Side-chain replacements in a minibinder against a DUF2383 protein

The target was a DUF2383 domain-containing protein from Eubacteriales: MDKHDELIKELNKFLRGVHMGADTFRVYQDKAENKELRSELTKSMVIFREQDEKVSSYIKQLGGEPTTSLGVAGEMASMFEKLKDMFIDNDKELIKHTINAIDMGIEGGNNLLHSYKDEHLDKSIFQHLNEMVSQYKVMKNKFEIMYKSL

The starting design was a 69-residue minibinder: MSEGERERARRTAEEKDALIMQFPEVMYDFAVNAPDAGEPGAEEVGARLYERAKARFREILAELEALPS

Here is the predicted structure of the unmutated complex.
Amino acid sequence: MDKHDELIKELNKFLRGVHMGADTFRVYQDKAENKELRSELTKSMVIFREQDEKVSSYIKQLGGEPTTSLGVAGEMASMFEKLKDMFIDNDKELIKHTINAIDMGIEGGNNLLHSYKDEHLDKSIFQHLNEMVSQYKVMKNKFEIMYKSL
Amino acid sequence: MSEGERERARRTAEEKDALIMQFPEVMYDFAVNAPDAGEPGAEEVGARLYERAKARFREILAELEALPS
Repeated sequence: MDKHDELIKELNKFLRGVHMGADTFRVYQDKAENKELRSELTKSMVIFREQDEKVSSYIKQLGGEPTTSLGVAGEMASMFEKLKDMFIDNDKELIKHTINAIDMGIEGGNNLLHSYKDEHLDKSIFQHLNEMVSQYKVMKNKFEIMYKSL
Repeated sequence: MSEGERERARRTAEEKDALIMQFPEVMYDFAVNAPDAGEPGAEEVGARLYERAKARFREILAELEALPS
């Protein structure tokens, strides 16, 4: 009923997206053959872990409980592995789909920022969320350069 | 390969890419709509959302398997 309750729900939505991103990149890394691509996927997973820690901390500061969702699990994970193994044929295709996944994260982050850009959101939290979306844009650019080089 | 064969292959590749892109879209929709633990009815709503996502995944996989290789 508190205005913090709604913000906590929106931050947890973002946090579930971070967990899904990490799981998606882990699945793609298992298939990736090019060493530079594997390295960039690993660096991206470190960023997702750092965002997880920061967003979880914000949720706790607001009096909420950060989600313990593990992203892709169970039968959904099995179907995602099948899709990767059977239908993504090479590193260039893998990069294309990595970029598409990042775009979804950018859209999700921007939607959160639009919802809470007024004076009710702590300026520090807002700045850090902007930095997280900027990290996604930097990731996207690195994968776009790699896509063109292959 | 003939010009017609190249055009069909390109269209099939585009259909394949569009289907593959729907997987992360389904996962994202599930993630952002999932209820928080402890909310009234969260377990039932979560289970229903999960079954819907799985059904969509099965449909996408079936469509991918139906495309020419």

The site was mostly helical, with a nonpolar patch formed by target Met76, Met79, Phe80, Leu83 and Phe87, and charged residues including Arg16, Glu75, Asp89 and Lys96. The binder met it with two helices and the loop between them. All structures and outcomes here were computed, not measured, by predicting each complex and comparing the interfaces. Each design was built from and judged against the baseline, the best sequence up to that point.

The first design changed aspartate 36 to tryptophan and phenylalanine 57 to threonine. Asp36, in the binder's loop, had formed a salt bridge with target Arg16, while Phe57, in its second helix, had rested on target Met76 and Met79. Predicted binding was greatly reduced, and the binder could not be placed reliably. Losing a charge pair and much of a nonpolar side chain could both have mattered, but their effects could not be separated.

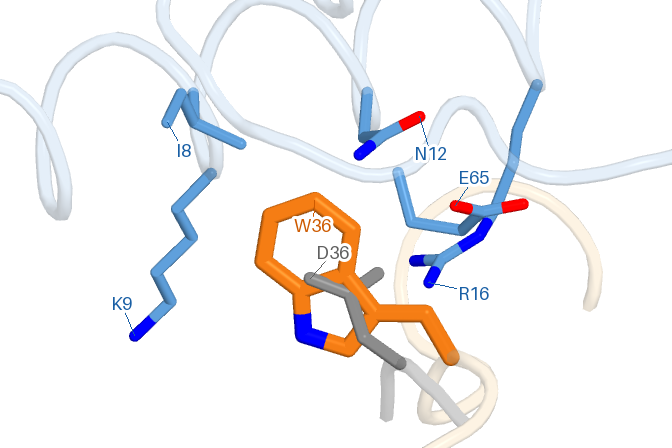
Aspartate 36 to tryptophan, with the old side chain gray, the new one orange, and target residues including Lys9, Asn12 and Arg16 blue. The close-ups each come from a single predicted structure, whose polar contacts are dashed; only those that persist from model to model count as bonds in the text.

In the binder's first helix, lysine 16 to arginine was paired with aspartate 17 to threonine. Lys16 had lain against target Phe87, hydrogen bonded to its backbone and paired with target Asp89; Asp17 had paired with target Lys96. The result was a predicted loss, with no dependable binding position. Threonine cannot keep a salt bridge, and arginine presents its charge in a different shape, so either might have contributed.

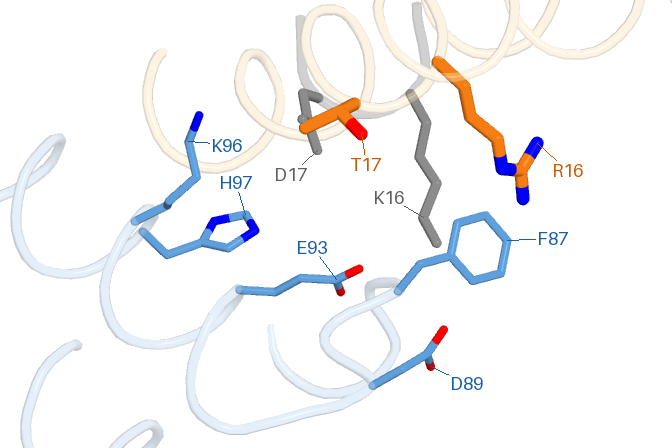
Lysine 16 to arginine and aspartate 17 to threonine, near target Phe87, Asp89 and Lys96.

Next came lysine 54 to isoleucine and leucine 61 to tryptophan, both in the second helix. Lys54 had paired with target Glu75 and touched Met76 and Met79, and Leu61 had touched target Met79 and Leu83. Predicted binding was essentially unchanged, and neither replacement was kept. Ile54 gave up the salt bridge, while Trp61 additionally reached target Lys82, Met86 and Phe87. The wider coverage may have offset the lost charge pair.

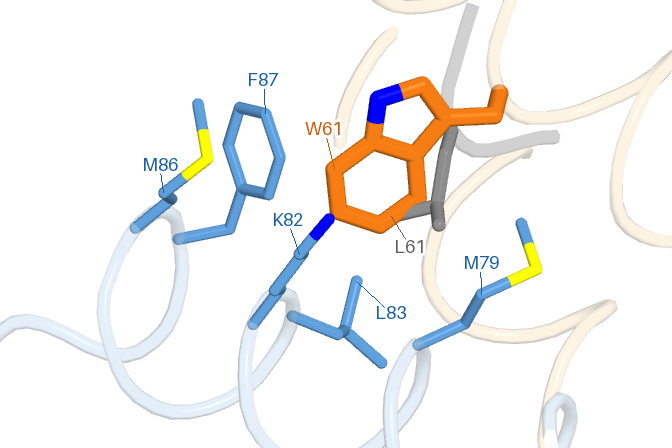
Leucine 61 to tryptophan, beside target Met79, Lys82, Leu83, Met86 and Phe87.

Another design combined phenylalanine 57 to tyrosine with arginine 58 to lysine. Phe57 had contacted target Met76 and Met79, and Arg58 had formed a salt bridge with target Glu75. It was expected to bind about as well as the baseline, which stayed in place. The binder shifted, with Tyr57 meeting target Met79 and Lys82, Lys58 finding no stable partner, and binder Lys16 leaving target Phe87 and Asp89. New packing by binder Met21 and Met27 may have compensated.

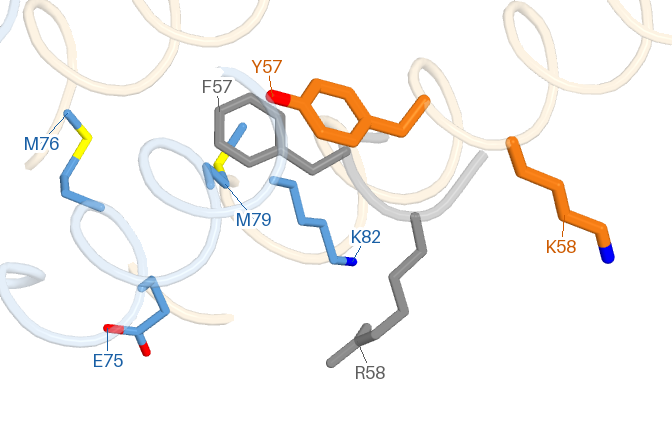
Phenylalanine 57 to tyrosine and arginine 58 to lysine, with target Glu75, Met76, Met79 and Lys82.

Leucine 64 to arginine altered a residue near the end of the second helix that had leaned on target Phe87. Predicted binding was reduced. Arg64 still reached that ring, but the binder moved and its Lys16 lost hold of target Phe87 and Asp89. A charged side chain was probably a poorer partner for this nonpolar spot.

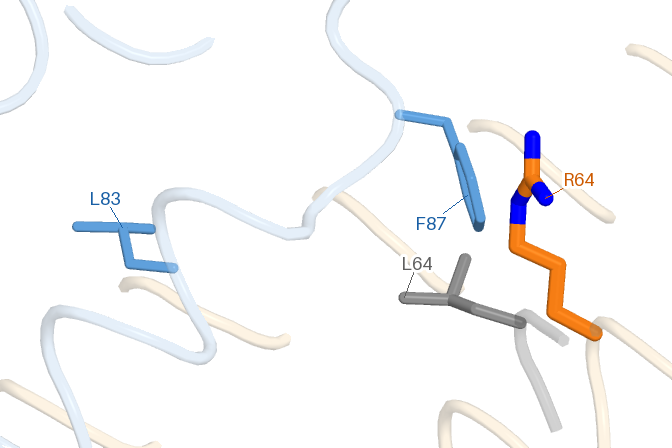
Leucine 64 to arginine, next to target Leu83 and Phe87.

Tyrosine 50 to phenylalanine was tried in the same helix. Tyr50 had touched target Met76 and hydrogen bonded to the backbone of target Ala73 and Glu75. This design was expected to be a weaker binder. Phe50 lay against target Val72, Glu75 and Met76 without those bonds. Keeping a bulky ring beside polar backbone groups, with no hydroxyl to satisfy them, may have been unfavorable.

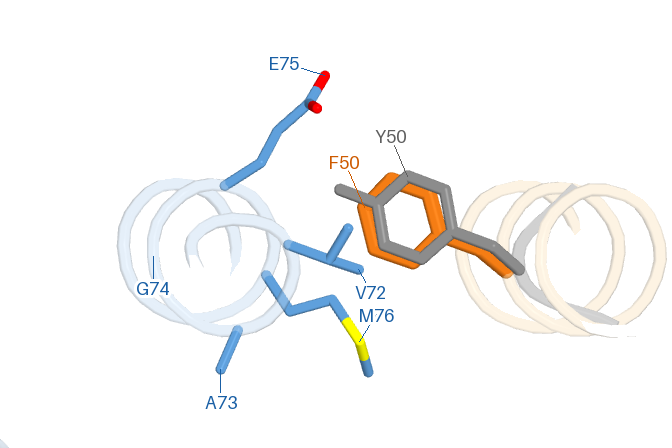
Tyrosine 50 to phenylalanine, along the target stretch from Val72 to Met76.

Lysine 16 to arginine appeared again, now with alanine 53 to tyrosine. Lys16 had engaged target Phe87 and Asp89, and Ala53, in the second helix, had sat against target Met76. A predicted loss followed, and the arrangement of the complex was uncertain. Tyrosine may have crowded the space alanine filled, although the arginine could equally have been responsible.

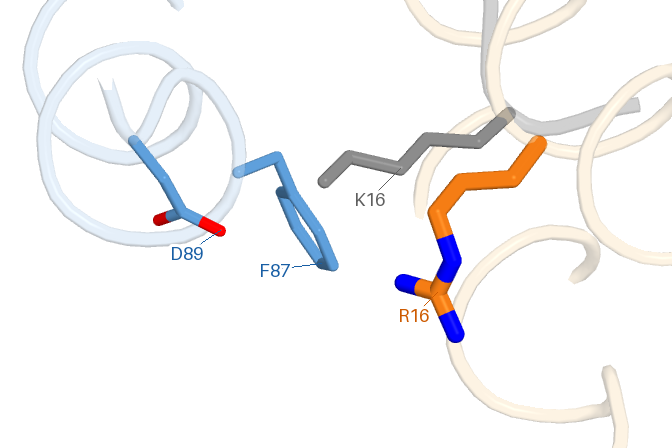
Lysine 16 to arginine, facing target Phe87 and Asp89.

Phenylalanine 57 to leucine was then made alone, at the position resting on target Met76 and Met79. Predicted binding was improved, and this design became the baseline. Leu57 touched the same methionines. Elsewhere, binder Met21 gained contact with target Lys96 and His97, and the backbone of binder Val32 bonded to target Arg16, while a few other contacts lapsed. A smaller, still nonpolar side chain may have let the helices settle more comfortably.

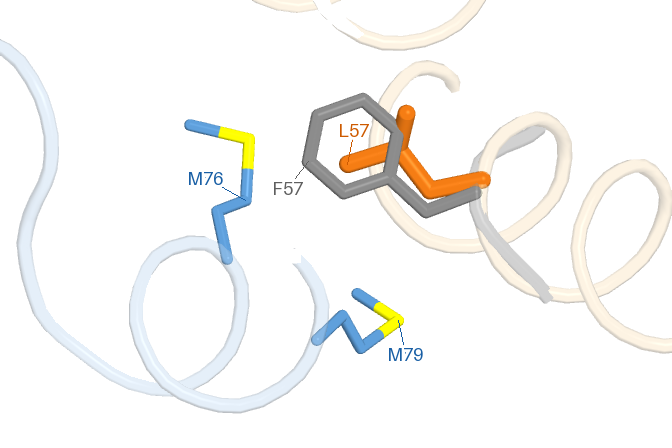
Phenylalanine 57 to leucine, against target Met76 and Met79.

On this baseline, lysine 16 to histidine was combined with glutamate 39 to glycine. Lys16 had held target Phe87 and Asp89, whereas Glu39, in the loop, had only grazed target Lys9. Predicted binding was reduced. Neither new residue made a lasting contact with the target. Histidine, shorter and mostly neutral, probably could not replace the salt bridge, though glycine may also have loosened the loop.

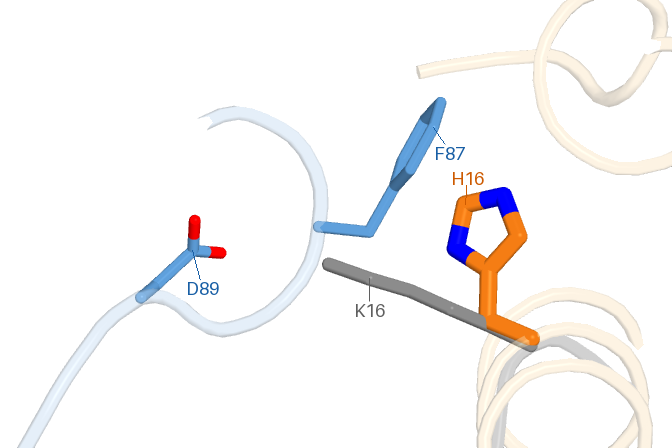
Lysine 16 to histidine, with target Phe87 and Asp89.

Phenylalanine 23 to leucine changed a first-helix residue that had nestled among target Met79, Phe80 and Leu83. The predicted loss was large. Leu23 kept Leu83 and reached Phe87 on the target but left Met79 and Phe80, and binder Lys16 lost its contacts too. The broad aromatic ring seemed necessary to span this part of the patch.

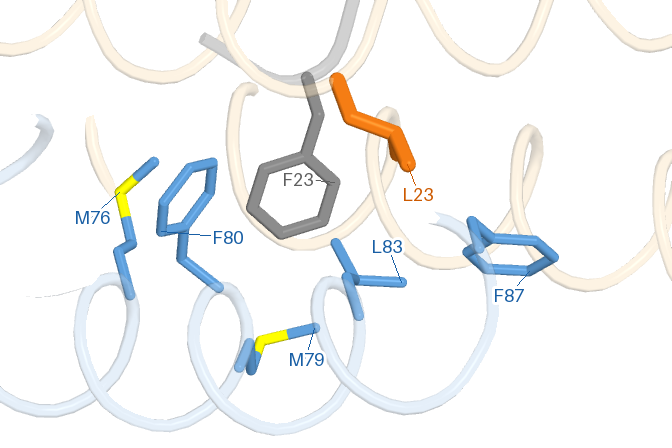
Phenylalanine 23 to leucine, among target Met79, Phe80, Leu83 and Phe87.

The next design joined aspartate 17 to threonine with leucine 64 to proline. Asp17 had paired with target Lys96 while lying near the like charge of target Glu93, and Leu64 had touched target Phe87. It was expected to be a much weaker binder, and no trustworthy placement emerged. Proline tends to break helices and was a plausible cause, but this pair alone could not establish that.

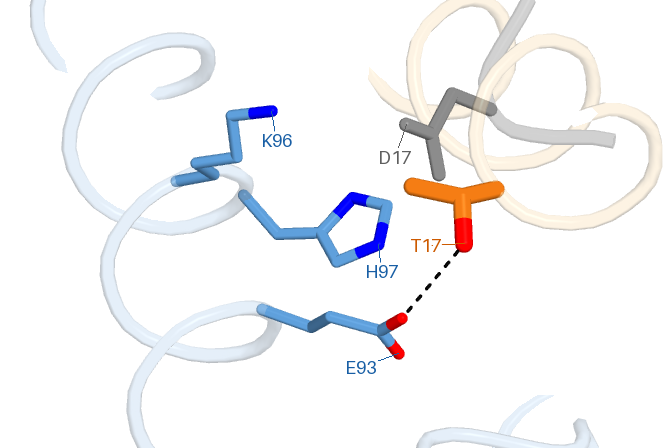
Aspartate 17 to threonine, near target Glu93, Lys96 and His97.

Methionine 27 to valine replaced a first-helix side chain that had reached target Met20, Val72 and Phe80. The outcome was a predicted loss. Of those partners, Val27 retained only Met20. Valine was probably too short to bridge surfaces that a long, flexible methionine could touch together.

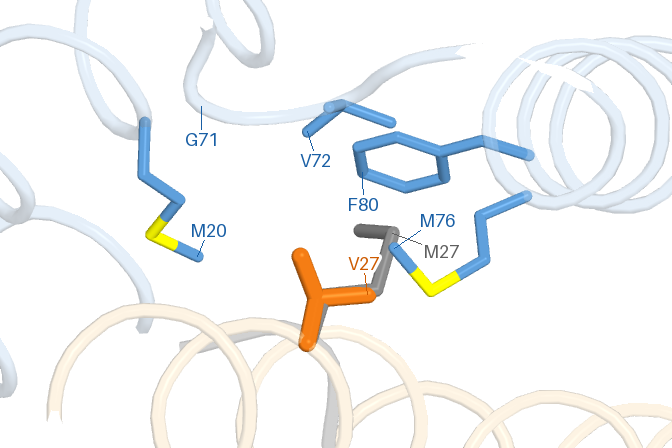
Methionine 27 to valine, with target Met20, Val72 and Phe80.

Tyrosine 50 to leucine revisited a residue that, in this baseline, touched target Met76 and bonded to the backbone of target Glu75. Predicted binding stayed about level, and tyrosine was retained. Leu50 kept the Met76 contact without the hydrogen bond, so that bond appeared dispensable here. Leucine may have fitted more easily than phenylalanine had, although the two were tested on different baselines.

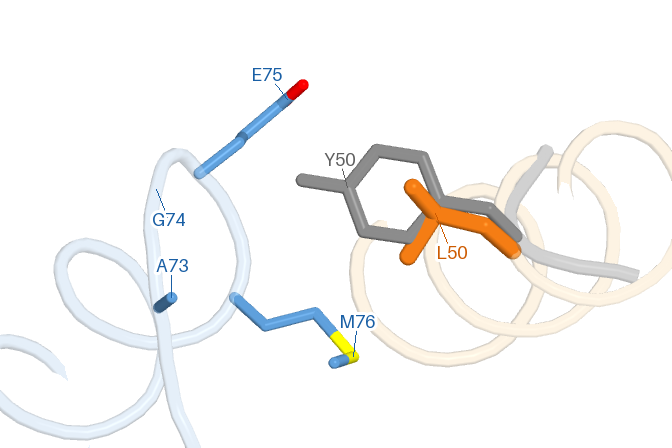
Tyrosine 50 to leucine, beside target Ala73, Gly74, Glu75 and Met76.

Glutamate 65 to leucine changed a second-helix residue that had formed a salt bridge with target Lys82. There was no clear predicted gain or loss, and the baseline stood. Leu65 touched target Phe87 instead, apparently trading a charge pair for a nonpolar contact of similar worth.

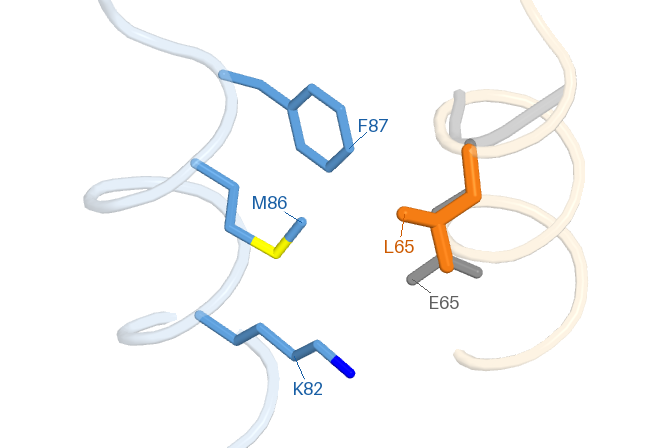
Glutamate 65 to leucine, near target Lys82, Met86 and Phe87.

Leucine 64 to proline was then tested by itself, at the binder's contact with target Phe87. Predicted binding was sharply reduced, and the complex had no reliable geometry. Proline was therefore enough for a large predicted loss without any replacement at binder position 17. Lacking a backbone amide hydrogen, it probably disrupted the end of the helix.

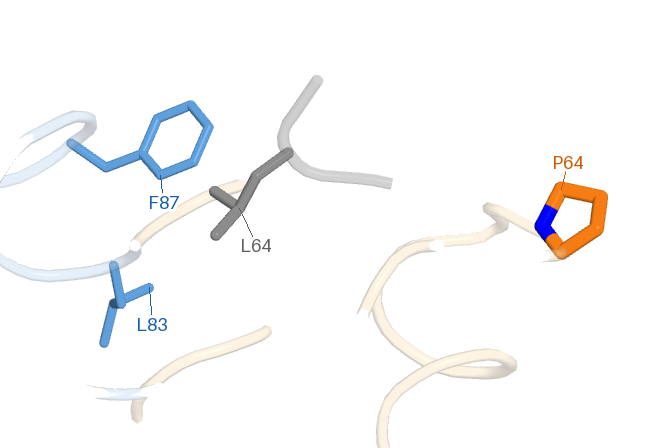
Leucine 64 to proline, overlaid on the baseline's pose beside target Leu83 and Phe87.

Isoleucine 20 to glutamine altered a first-helix residue surrounded by target Leu83, Phe87, Ile88 and His97. Predicted binding was roughly unchanged, so isoleucine stayed. Gln20 touched target Met86 and hydrogen bonded to the backbone of target Phe87, while binder Lys16 lost its own bond there. The new bond, with another between binder Glu25 and target Asn100, may have balanced the lost packing.

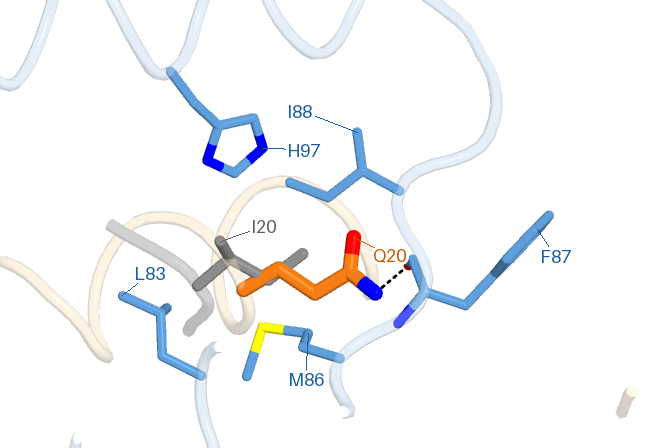
Isoleucine 20 to glutamine, among target Leu83, Met86, Phe87, Ile88 and His97.

Glutamate 25 to arginine reversed the charge of a first-helix residue that had lain against target Met104. This brought a predicted gain, and Arg25 joined Leu57 in the baseline. It kept the Met104 contact and added a salt bridge with target Glu107. Arginine likely suited the spot because its carbon chain could cover the methionine while its positive tip reached the acid.

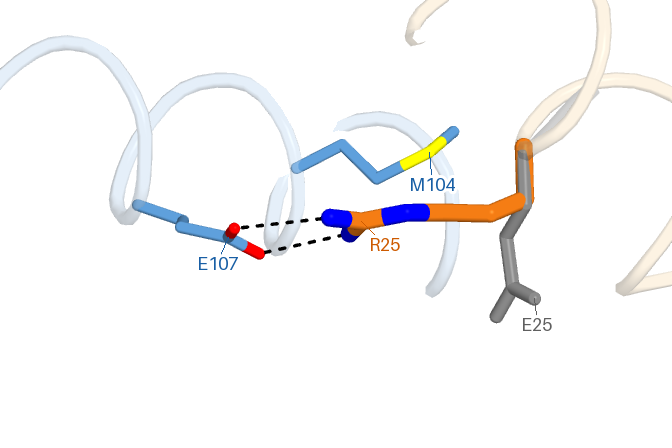
Glutamate 25 to arginine, with target Met104 and Glu107.

Proline 24 to glutamine was combined with alanine 34 to leucine. Pro24, in the first helix, had touched target Met104, and Ala34, in the loop, had just brushed target Arg16. The design was expected to be a stronger binder, and both replacements were kept. Gln24 hydrogen bonded to target Tyr28 and to the backbone of target His97, while Leu34 lay against target Arg16 and bonded to it through its own backbone. New hydrogen bonds, a more regular helix and fuller loop packing could each have helped; neither replacement was tested alone.

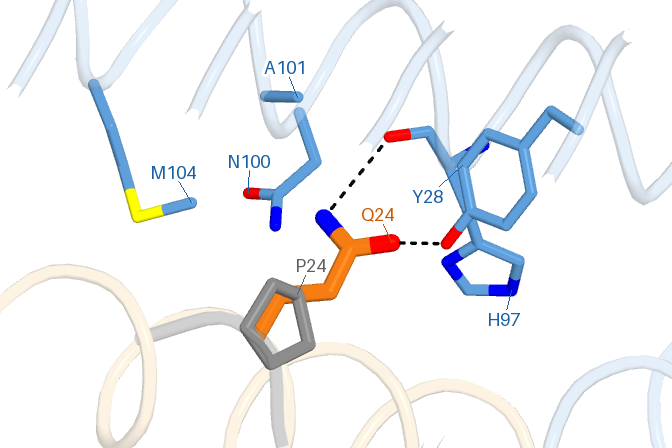
Proline 24 to glutamine, near target Tyr28, His97 and Met104.

That design, carrying Gln24, Arg25, Leu34 and Leu57, was the best overall, with a confidently modelled interface and predicted binding greatly improved over the start: MSEGERERARRTAEEKDALIMQFQRVMYDFAVNLPDAGEPGAEEVGARLYERAKARLREILAELEALPS

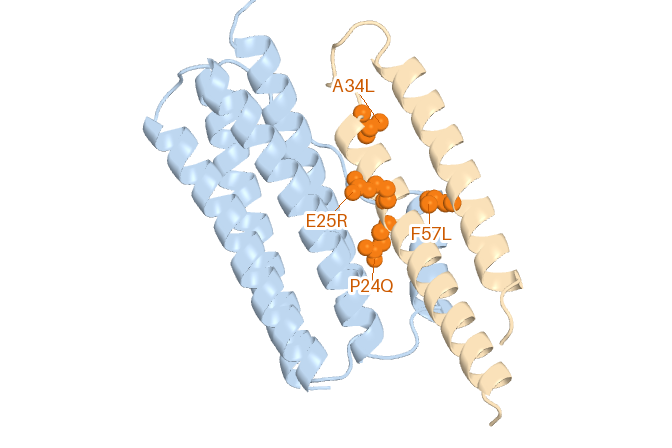
The whole final complex, with the target pale blue, the binder pale orange, and side chains that differ from the start as orange spheres.

The predictions favored a binder that covered the target's nonpolar surface with side chains sized to each position: an aromatic ring at 23 for target Met79, Phe80 and Leu83, a long methionine at 27, leucine at 57 against target Met76 and Met79, and leucine at 64 against target Phe87. Around that core they favored arginine at 25 facing target Glu107 and, as a pair, a hydrogen-bonding glutamine at 24 with leucine at 34. Binder Lys16, Asp17 and Asp36 matched opposite charges on the target and seemed worth keeping, though they were only ever replaced alongside other residues.

Binder positions 20, 50 and 65 each tolerated a different kind of side chain, as did 54, 58 and 61 within paired replacements. The predictions argued against smaller side chains at 23 or 27, phenylalanine at 50, and arginine or, especially, proline at 64.